Side-chain replacements in a minibinder for a PilZ domain-containing protein

The target is a PilZ domain-containing protein from Gammaproteobacteria.

Target sequence: MPREFDEKRDFVRVYVDCPVLYRHPGSREVAEGQAKNLSGRGMMFIAQQELPVDSEVEISISPENELTPSLNAVVKVVRVARYRKGEGYEIGAVIKQVLDEE

Starting minibinder sequence: HIEEQIEEAIRIDRTMKGIFREMKRYFRRLYRKRKISKKEAERAIQNVDEAAVDHWIVMLFLQKFLKELKNQ

Computed backbone of the complex, before any changes:
């Protein structure tokens, strides 16, 4: 009975194509990837390694302009596929928490 | 003038980030005082986070648009 969920997911879908840093919570290892799209509910980014489905990953999306601060969040991986257009993996993720900065 | 209006919206963005943070702190405080359940607090905080991401996306669009206007 609910309205189409896909309509809500497509409402604020934006192609962003900007660098993203990602890491597992508590890990000191940070990797680089490329965020491709983003909405209030989720994102897709390209990673250099597979990330386990259901794992949580801390991300920081940094656009290449000086006025937009980074978006920092914890995301949960829900989809992993090999990136067909190049090296790496397409990671589909839902946003679990936006992180506060001091 | 549209450029000035966009620049003002961008300046307000720093305030909005603080407001989102304070909204989450408010809901956490309600939970600590047992005014709402844990699940109610989590849902409210999730809604704030979704709004924060949507706001960030709008700001990104506005900054791209402003940059294009200044290049004319």
């Amino acid at each position: 009975m609910p309205r189409e969920f896909d309509e809500k997911r497509d409402f604020v879908r934006v192609y962003v194509d900007c660098p993203v840093l990602y890491r597992h919570p508590g890990s000191r290892e940070v990797a680089e990837g490329q965020a491709k799209n983003l909405s209030g509910r989720g994102m897709m980014f390209i990673a250099q390694q597979e990330l386990p489905v259901d794992s949580e990953v801390e991300i920081s999306i940094s656009p290449e302009n000086e006025l937009t601060p980074s978006l920092n969040a914890v995301v949960k991986v829900v989809r992993v596929a090999r990136y067909r257009k190049g090296e790496g993996y397409e990671i589909g993720a839902v946003i679990k928490q936006v992180l506060d900065e001091e | 003038h549209i450029e000035e209006q966009i620049e003002e919206a961008i300046r307000i963005d720093r305030t909005m980030k603080g407001i989102f943070r304070e909204m989450k702190r408010y809901f956490r405080r309600l939970y600590r005082k047992r005014k709402i359940s844990k699940k109610e607090a989590e849902r409210a905080i999730q809604n704030v986070d979704e709004a924060a991401v949507d706001h960030w996306i709008v700001m990104l669009f506005l900054q791209k648009f402003l940059k294009e206007l200044k290049n004319q």

Every structure and every effect on binding described here is predicted by computation, and none is measured.

The first step, Lys24Phe, is predicted to impair binding relative to the starting design, which serves as the template until a variant scores above it. Lys24, in the binder's first helix, forms a hydrogen bond to the backbone of target Val98 and a salt bridge with target Asp100. A phenyl ring can supply neither, which probably accounts for the decline, although the variant cannot be placed reliably on the target.

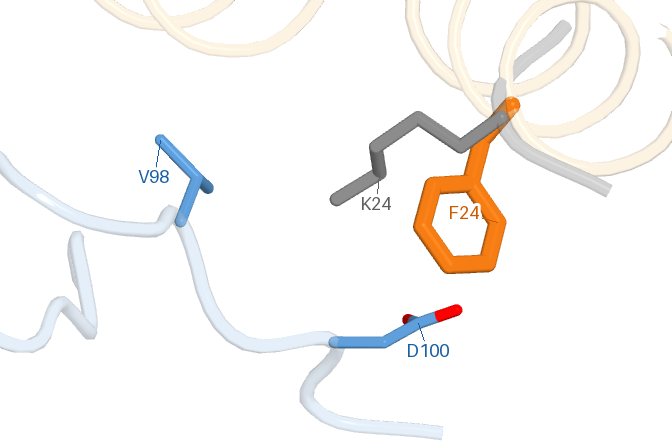
Lys24Phe beside target Val98 and Asp100, with the old side chain in gray, the new one in orange and target residues in blue. In every panel, a dashed line is a polar contact in that particular model; a bond that most other predictions lack is treated as absent in the text.

Arg28Gly + Val53Ala scores below the template. Arg28, in the first helix, has no lasting contact with the target, whereas Val53, in the second, sits against target Leu38, Gly40, Leu71 and Ile95. Alanine would fill this largely nonpolar site less completely. That is the likelier cause, but the variant has no dependable bound structure and neither replacement is tested alone.

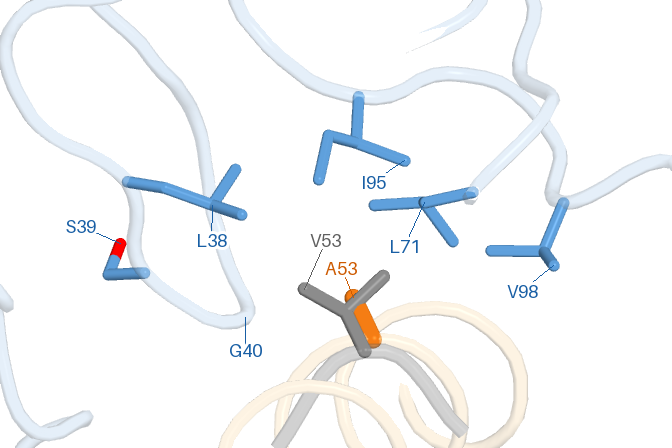
Val53Ala among target Leu38, Gly40, Leu71 and Ile95.

Arg21Val + Leu60Lys leaves predicted binding about the same, and the template is kept. In the first helix, valine rests against target Asp100 as Arg21 does. In the second, Leu60 lies against target Pro63 and Thr68, while lysine only grazes Val16, Cys18 and Thr68. Binder Gln46 also loses its hydrogen bond to the backbone of target Ile95, with no evident net cost.

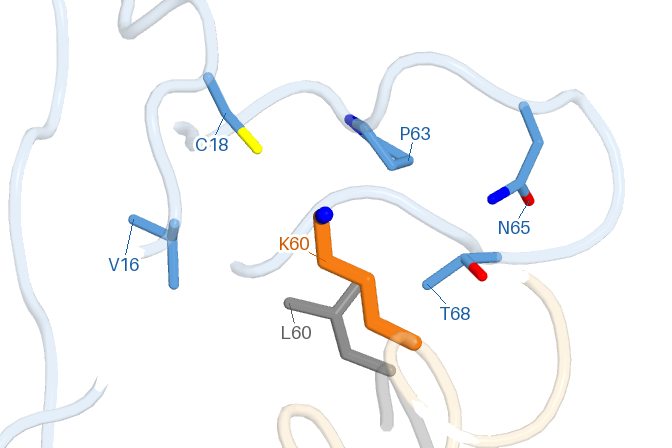
Leu60Lys near target Val16, Cys18, Pro63 and Thr68.

Gln46Asn + Glu50Met, both in the second helix, scores level with the template. The shorter asparagine no longer reaches the backbone of target Ile95. Methionine gives up the salt bridge between Glu50 and target Arg41, and lies against that arginine and target Phe11. Either the polar links contribute little or the new packing makes up for them.

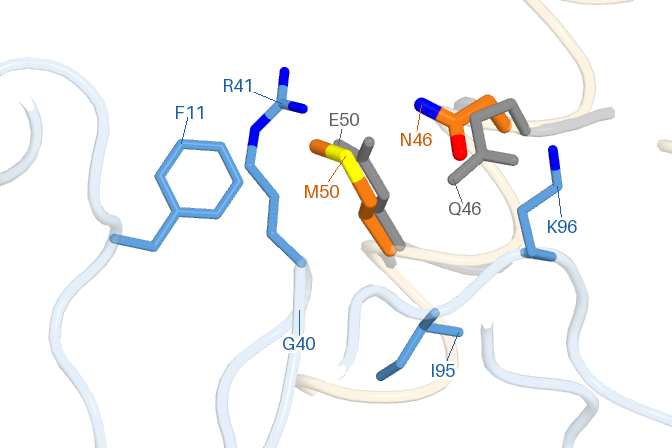
Gln46Asn + Glu50Met with target Phe11, Gly40, Arg41 and Ile95.

With Lys24Ile, the design is predicted to bind worse. No reliable complex emerges, but an isoleucine side chain cannot reproduce the lysine's bonds to target Val98 and Asp100. Since aromatic and branched aliphatic replacements both fall short, the position appears to need the charged, hydrogen-bonding tip of lysine.

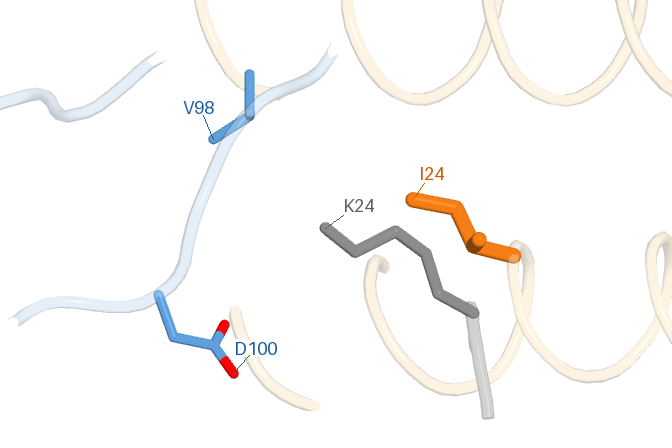
Lys24Ile beside target Val98 and Asp100.

Glu50Gln makes little difference to predicted binding. The neutral amide stays against target Gly40 but forms no salt bridge with Arg41. Elsewhere, binder Leu60 gains contact with target Val16, and binder Gln46 loses its hydrogen bond. This single replacement suggests that the negative charge at position 50 is dispensable.

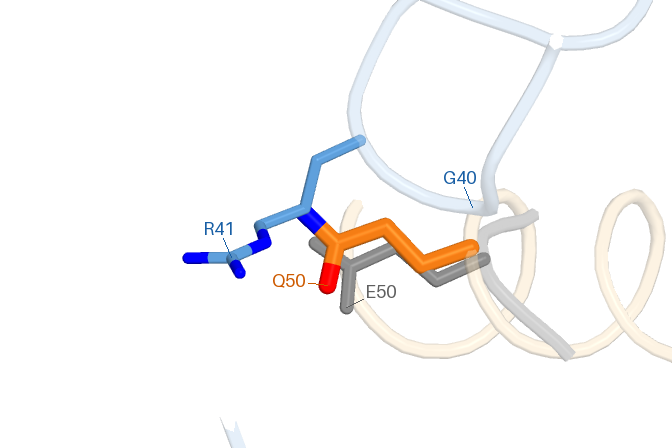
Glu50Gln next to target Gly40 and Arg41.

Lys17Arg + Gln63Ile is predicted to improve binding, and the variant becomes the template. Lys17, in the first helix, has no steady partner, whereas arginine lies against target Pro69 and forms a salt bridge with Glu101. In the second helix, Gln63 hydrogen-bonds to the backbone of target Leu67 and Thr68 and to the Thr68 side chain. Isoleucine gives up these bonds but still touches both residues and adds Asn65. The hydrogen bond from binder Gln46 is also lost. The gain could come from the new ion pair, from nonpolar packing on the target loop, or from both.

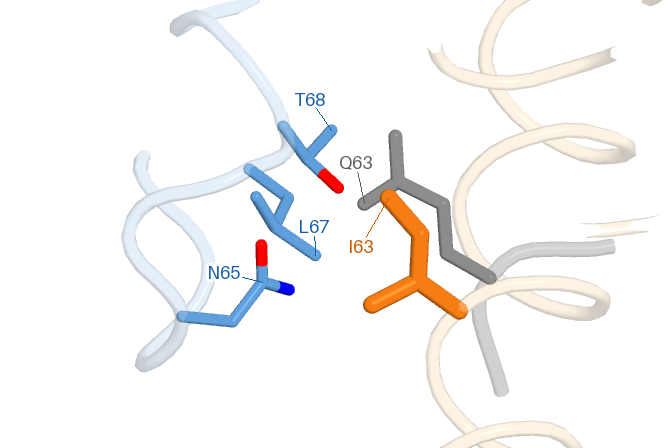
Gln63Ile with target Asn65, Leu67 and Thr68.

On this template, Leu60Arg scores about the same and is not adopted. Leucine touches target Val16 and Pro63. Arginine hydrogen-bonds to the Val16 backbone and lies against Val16 and Cys18, but leaves Pro63. The exchange appears to be roughly even.

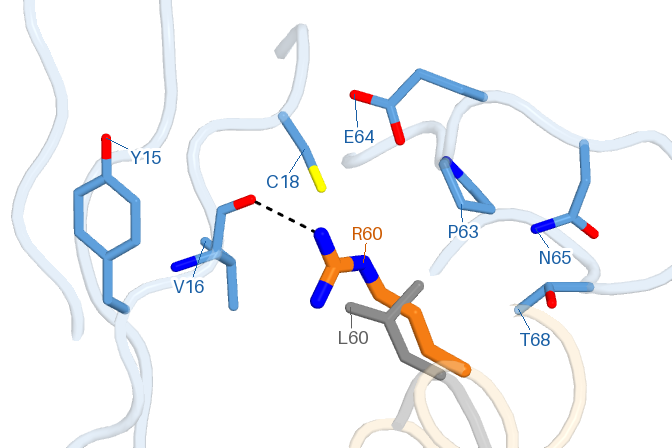
Leu60Arg near target Val16, Cys18 and Pro63.

Asp49Phe + Glu50Ser, in the second helix, is predicted to bind about as well as the template. Asp49 touches target Gln97 and Val98 and hydrogen-bonds to the Val98 backbone; phenylalanine loses the bond but extends the packing to Lys96. Serine trades the salt bridge with target Arg41 for contact with Phe11 and a hydrogen bond to the Gly40 backbone. Among other shifts, binder Gln46 regains its bond to target Ile95 and binder Asp54 loses its bond to target Gly40. Gains and losses seem to cancel, and the template stands.

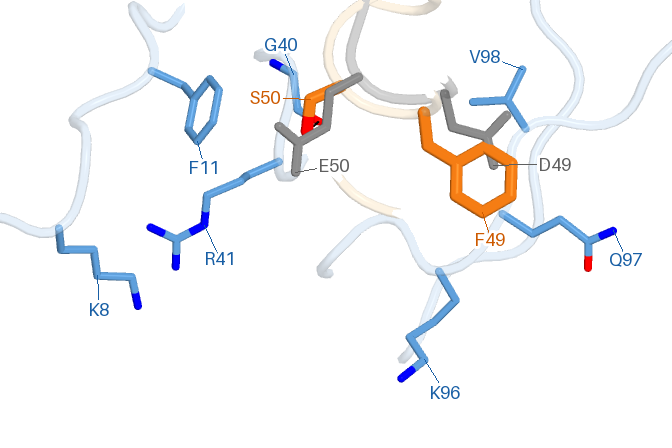
Asp49Phe + Glu50Ser with target Phe11, Gly40, Arg41, Lys96, Gln97 and Val98.

Arg17His has no appreciable effect on predicted binding, so arginine stays. Histidine keeps neither the contact with target Pro69 nor the salt bridge with Glu101. That these can be spared hints that Gln63Ile supplies much of the earlier gain from Lys17Arg + Gln63Ile.

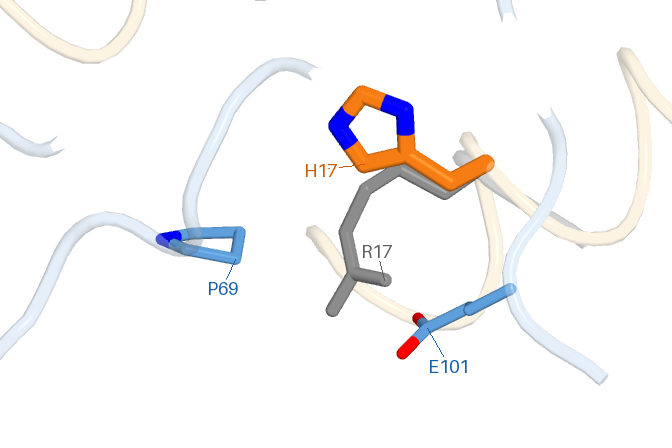
Arg17His near target Pro69 and Glu101.

Arg25Tyr scores on a par with the template and is set aside. Neither side chain at this first-helix position engages the target steadily, which fits the result. The hydrogen bond from binder Asp54 to the backbone of target Gly40 disappears again without apparent penalty.

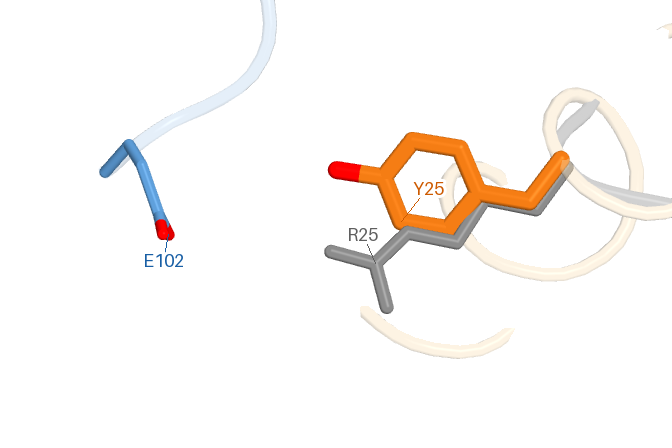
Arg25Tyr shown with target Glu102.

Lys24Glu + Ile63Arg is predicted to bind worse. Glutamate loses the lysine's links to target Val98 and Asp100, and its charge may be repelled by the aspartate. Arg63 stays against target Leu67 and Thr68 and hydrogen-bonds to the Leu67 backbone, but leaves Asn65. A new salt bridge from binder Arg21 to target Asp100 and contact between binder Phe61 and target Val14 do not make up the deficit. The single replacements of Lys24 point to that position, though Arg63 may share the blame.

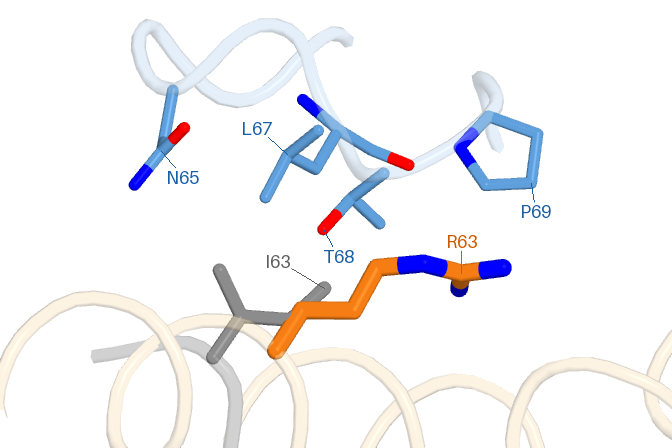
Ile63Arg beside target Asn65, Leu67, Thr68 and Pro69.

Val53Tyr + Leu60Asn scores far below the template. With no trustworthy model of this complex, any explanation rests on the old contacts. Tyrosine is probably too large for the space that valine occupies among target Leu38, Gly40, Leu71 and Ile95, and asparagine offers less nonpolar surface to target Val16 and Pro63. Because position 60 tolerates lysine and arginine, crowding at position 53 is the stronger suspect.

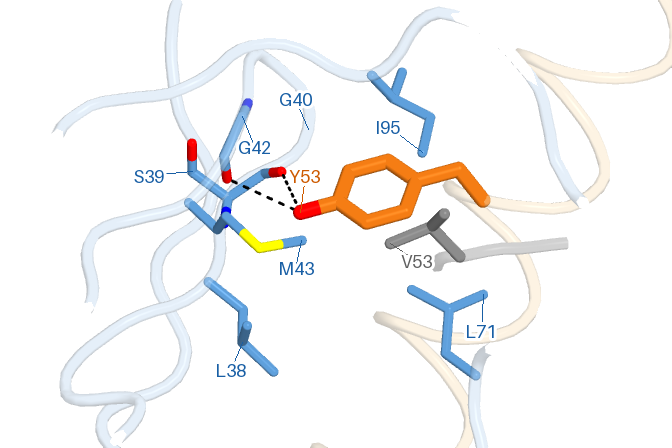
Val53Tyr among target Leu38, Gly40, Met43, Leu71 and Ile95.

His1Asn + Asp54Ile is predicted to bind better, and both replacements pass into the template. Position 1, at the binder's amino terminus, makes no steady contact in either form. In the second helix, isoleucine exchanges the aspartate's hydrogen bond to target Gly40 for packing against target Phe11, which binder Glu50 now touches too. Covering an aromatic ring at the price of a seemingly dispensable bond is a plausible source of the gain, although Asp54Ile is not tested alone.

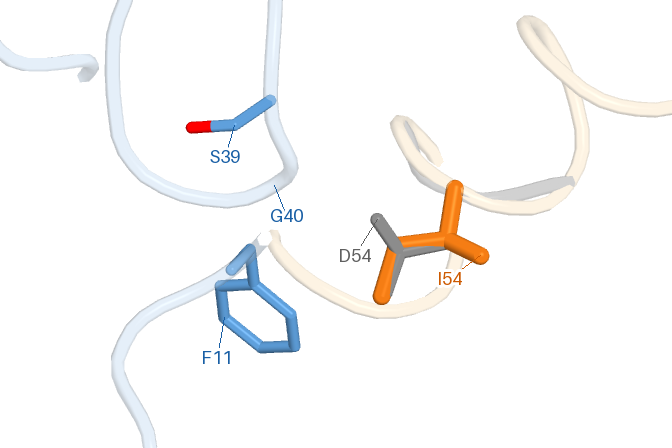
Asp54Ile with target Phe11, Ser39 and Gly40.

Lys67Leu is predicted to improve binding greatly and is carried forward. The lysine, toward the end of the second helix, only brushes target Glu64 and Asn65. Leucine settles against Asn65 and the target's own Leu67, so a loose polar encounter gives way to hydrophobic contact, the likely reason for the effect. Farther away, binder Arg25 gains a salt bridge with target Glu102, and binder Phe61 meets target Val14.

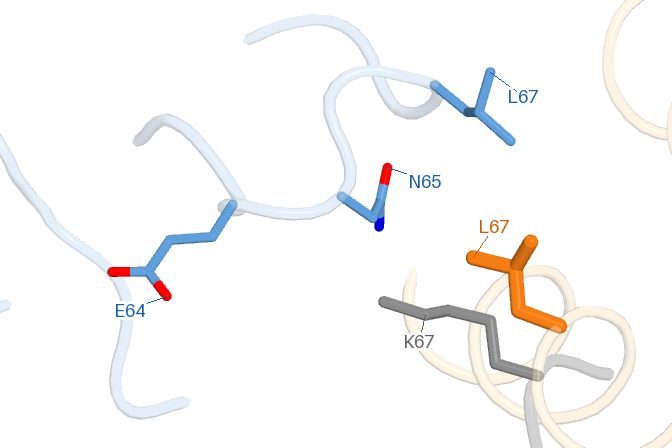
Binder Lys67Leu beside target Glu64, Asn65 and Leu67.

With Lys24Leu + Leu67Glu, the design is predicted to bind far worse. Leucine at position 24 loses the bonds to target Val98 and Asp100, while glutamate at position 67 keeps target Asn65 but parts from target Leu67. Binder Arg25 and Ile54 also lose their respective contacts with target Glu102 and Phe11. Single replacements show that both edited positions matter, so the large drop probably reflects damage at each.

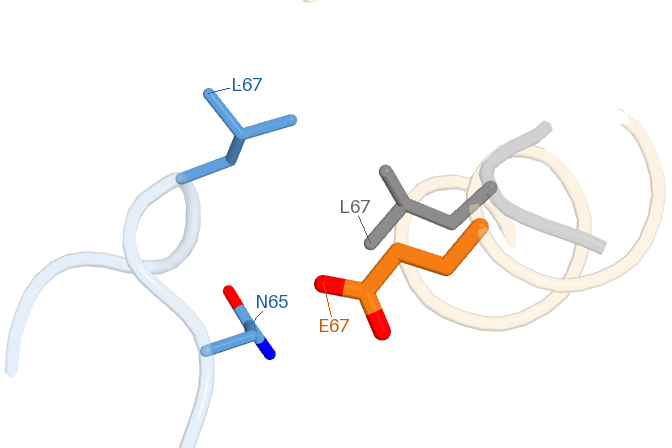
Binder Leu67Glu beside target Asn65 and Leu67.

Leu60Arg, now made in a template carrying Asn1, Ile54 and Leu67, scores above it and is adopted. Where leucine touches target Val16 and Pro63, arginine hydrogen-bonds to the Val16 backbone and lies against Cys18, this time retaining Pro63. Binder Asp13 gains contact with target Thr68, and binder Trp56 with target Ser62. Binder Ile63 shifts from target Leu67 and Thr68 to Asn65, which binder Leu67 releases. Adding the hydrogen bond while keeping the proline contact may explain why a previously neutral replacement now helps, but the contacts do not settle the matter.

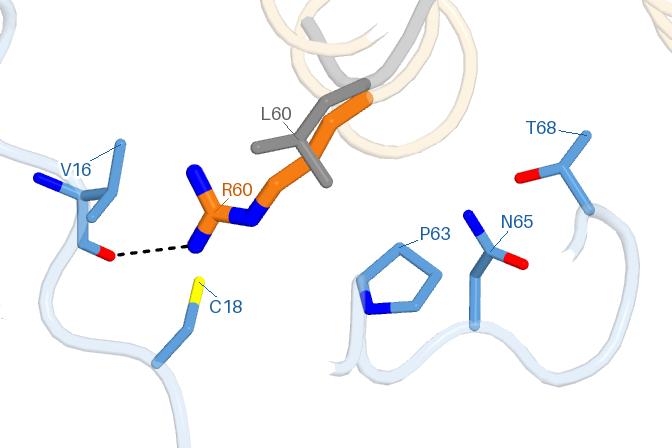
Leu60Arg with target Val16, Cys18, Pro63, Asn65 and Thr68.

The best design of the series carries His1Asn + Lys17Arg + Asp54Ile + Leu60Arg + Gln63Ile + Lys67Leu. It is predicted to bind far better than the starting design, and its interface is modelled with confidence.

Final sequence: NIEEQIEEAIRIDRTMRGIFREMKRYFRRLYRKRKISKKEAERAIQNVDEAAVIHWIVMRFLIKFLLELKNQ

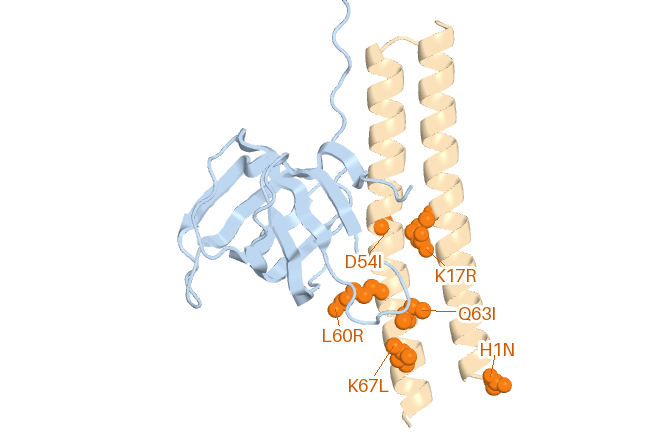
The whole final complex, with the target in pale blue, the binder in pale orange and the side chains that differ from the start as orange spheres.

For this target, the predictions favor a largely nonpolar face on the binder's second helix, supported by lysine at position 24 of the first, where it can reach target Asp100 and the Val98 backbone. Position 53 appears to need a compact hydrophobic side chain such as valine to fit among target Leu38, Leu71 and Ile95. Binder Trp56 and Ile57 extend this patch around target Leu38, though neither is varied. Leucine at binder position 67, facing target Leu67, is strongly favored over lysine. Isoleucine is favored at positions 54 and 63 on the evidence of paired replacements, although Ile54 has no steady contact in the final model. Arginine at position 60, bonded to the backbone of target Val16, helps in the final setting but is neutral in an earlier one.

Binder positions 17, 21, 25, 46, 49 and 50 tolerate the alternatives tried, even when a salt bridge or hydrogen bond is lost. The changes to avoid, according to the predictions, are a nonpolar or acidic residue at position 24, a charged residue at position 67 and, probably, a side chain smaller or much larger than valine at position 53.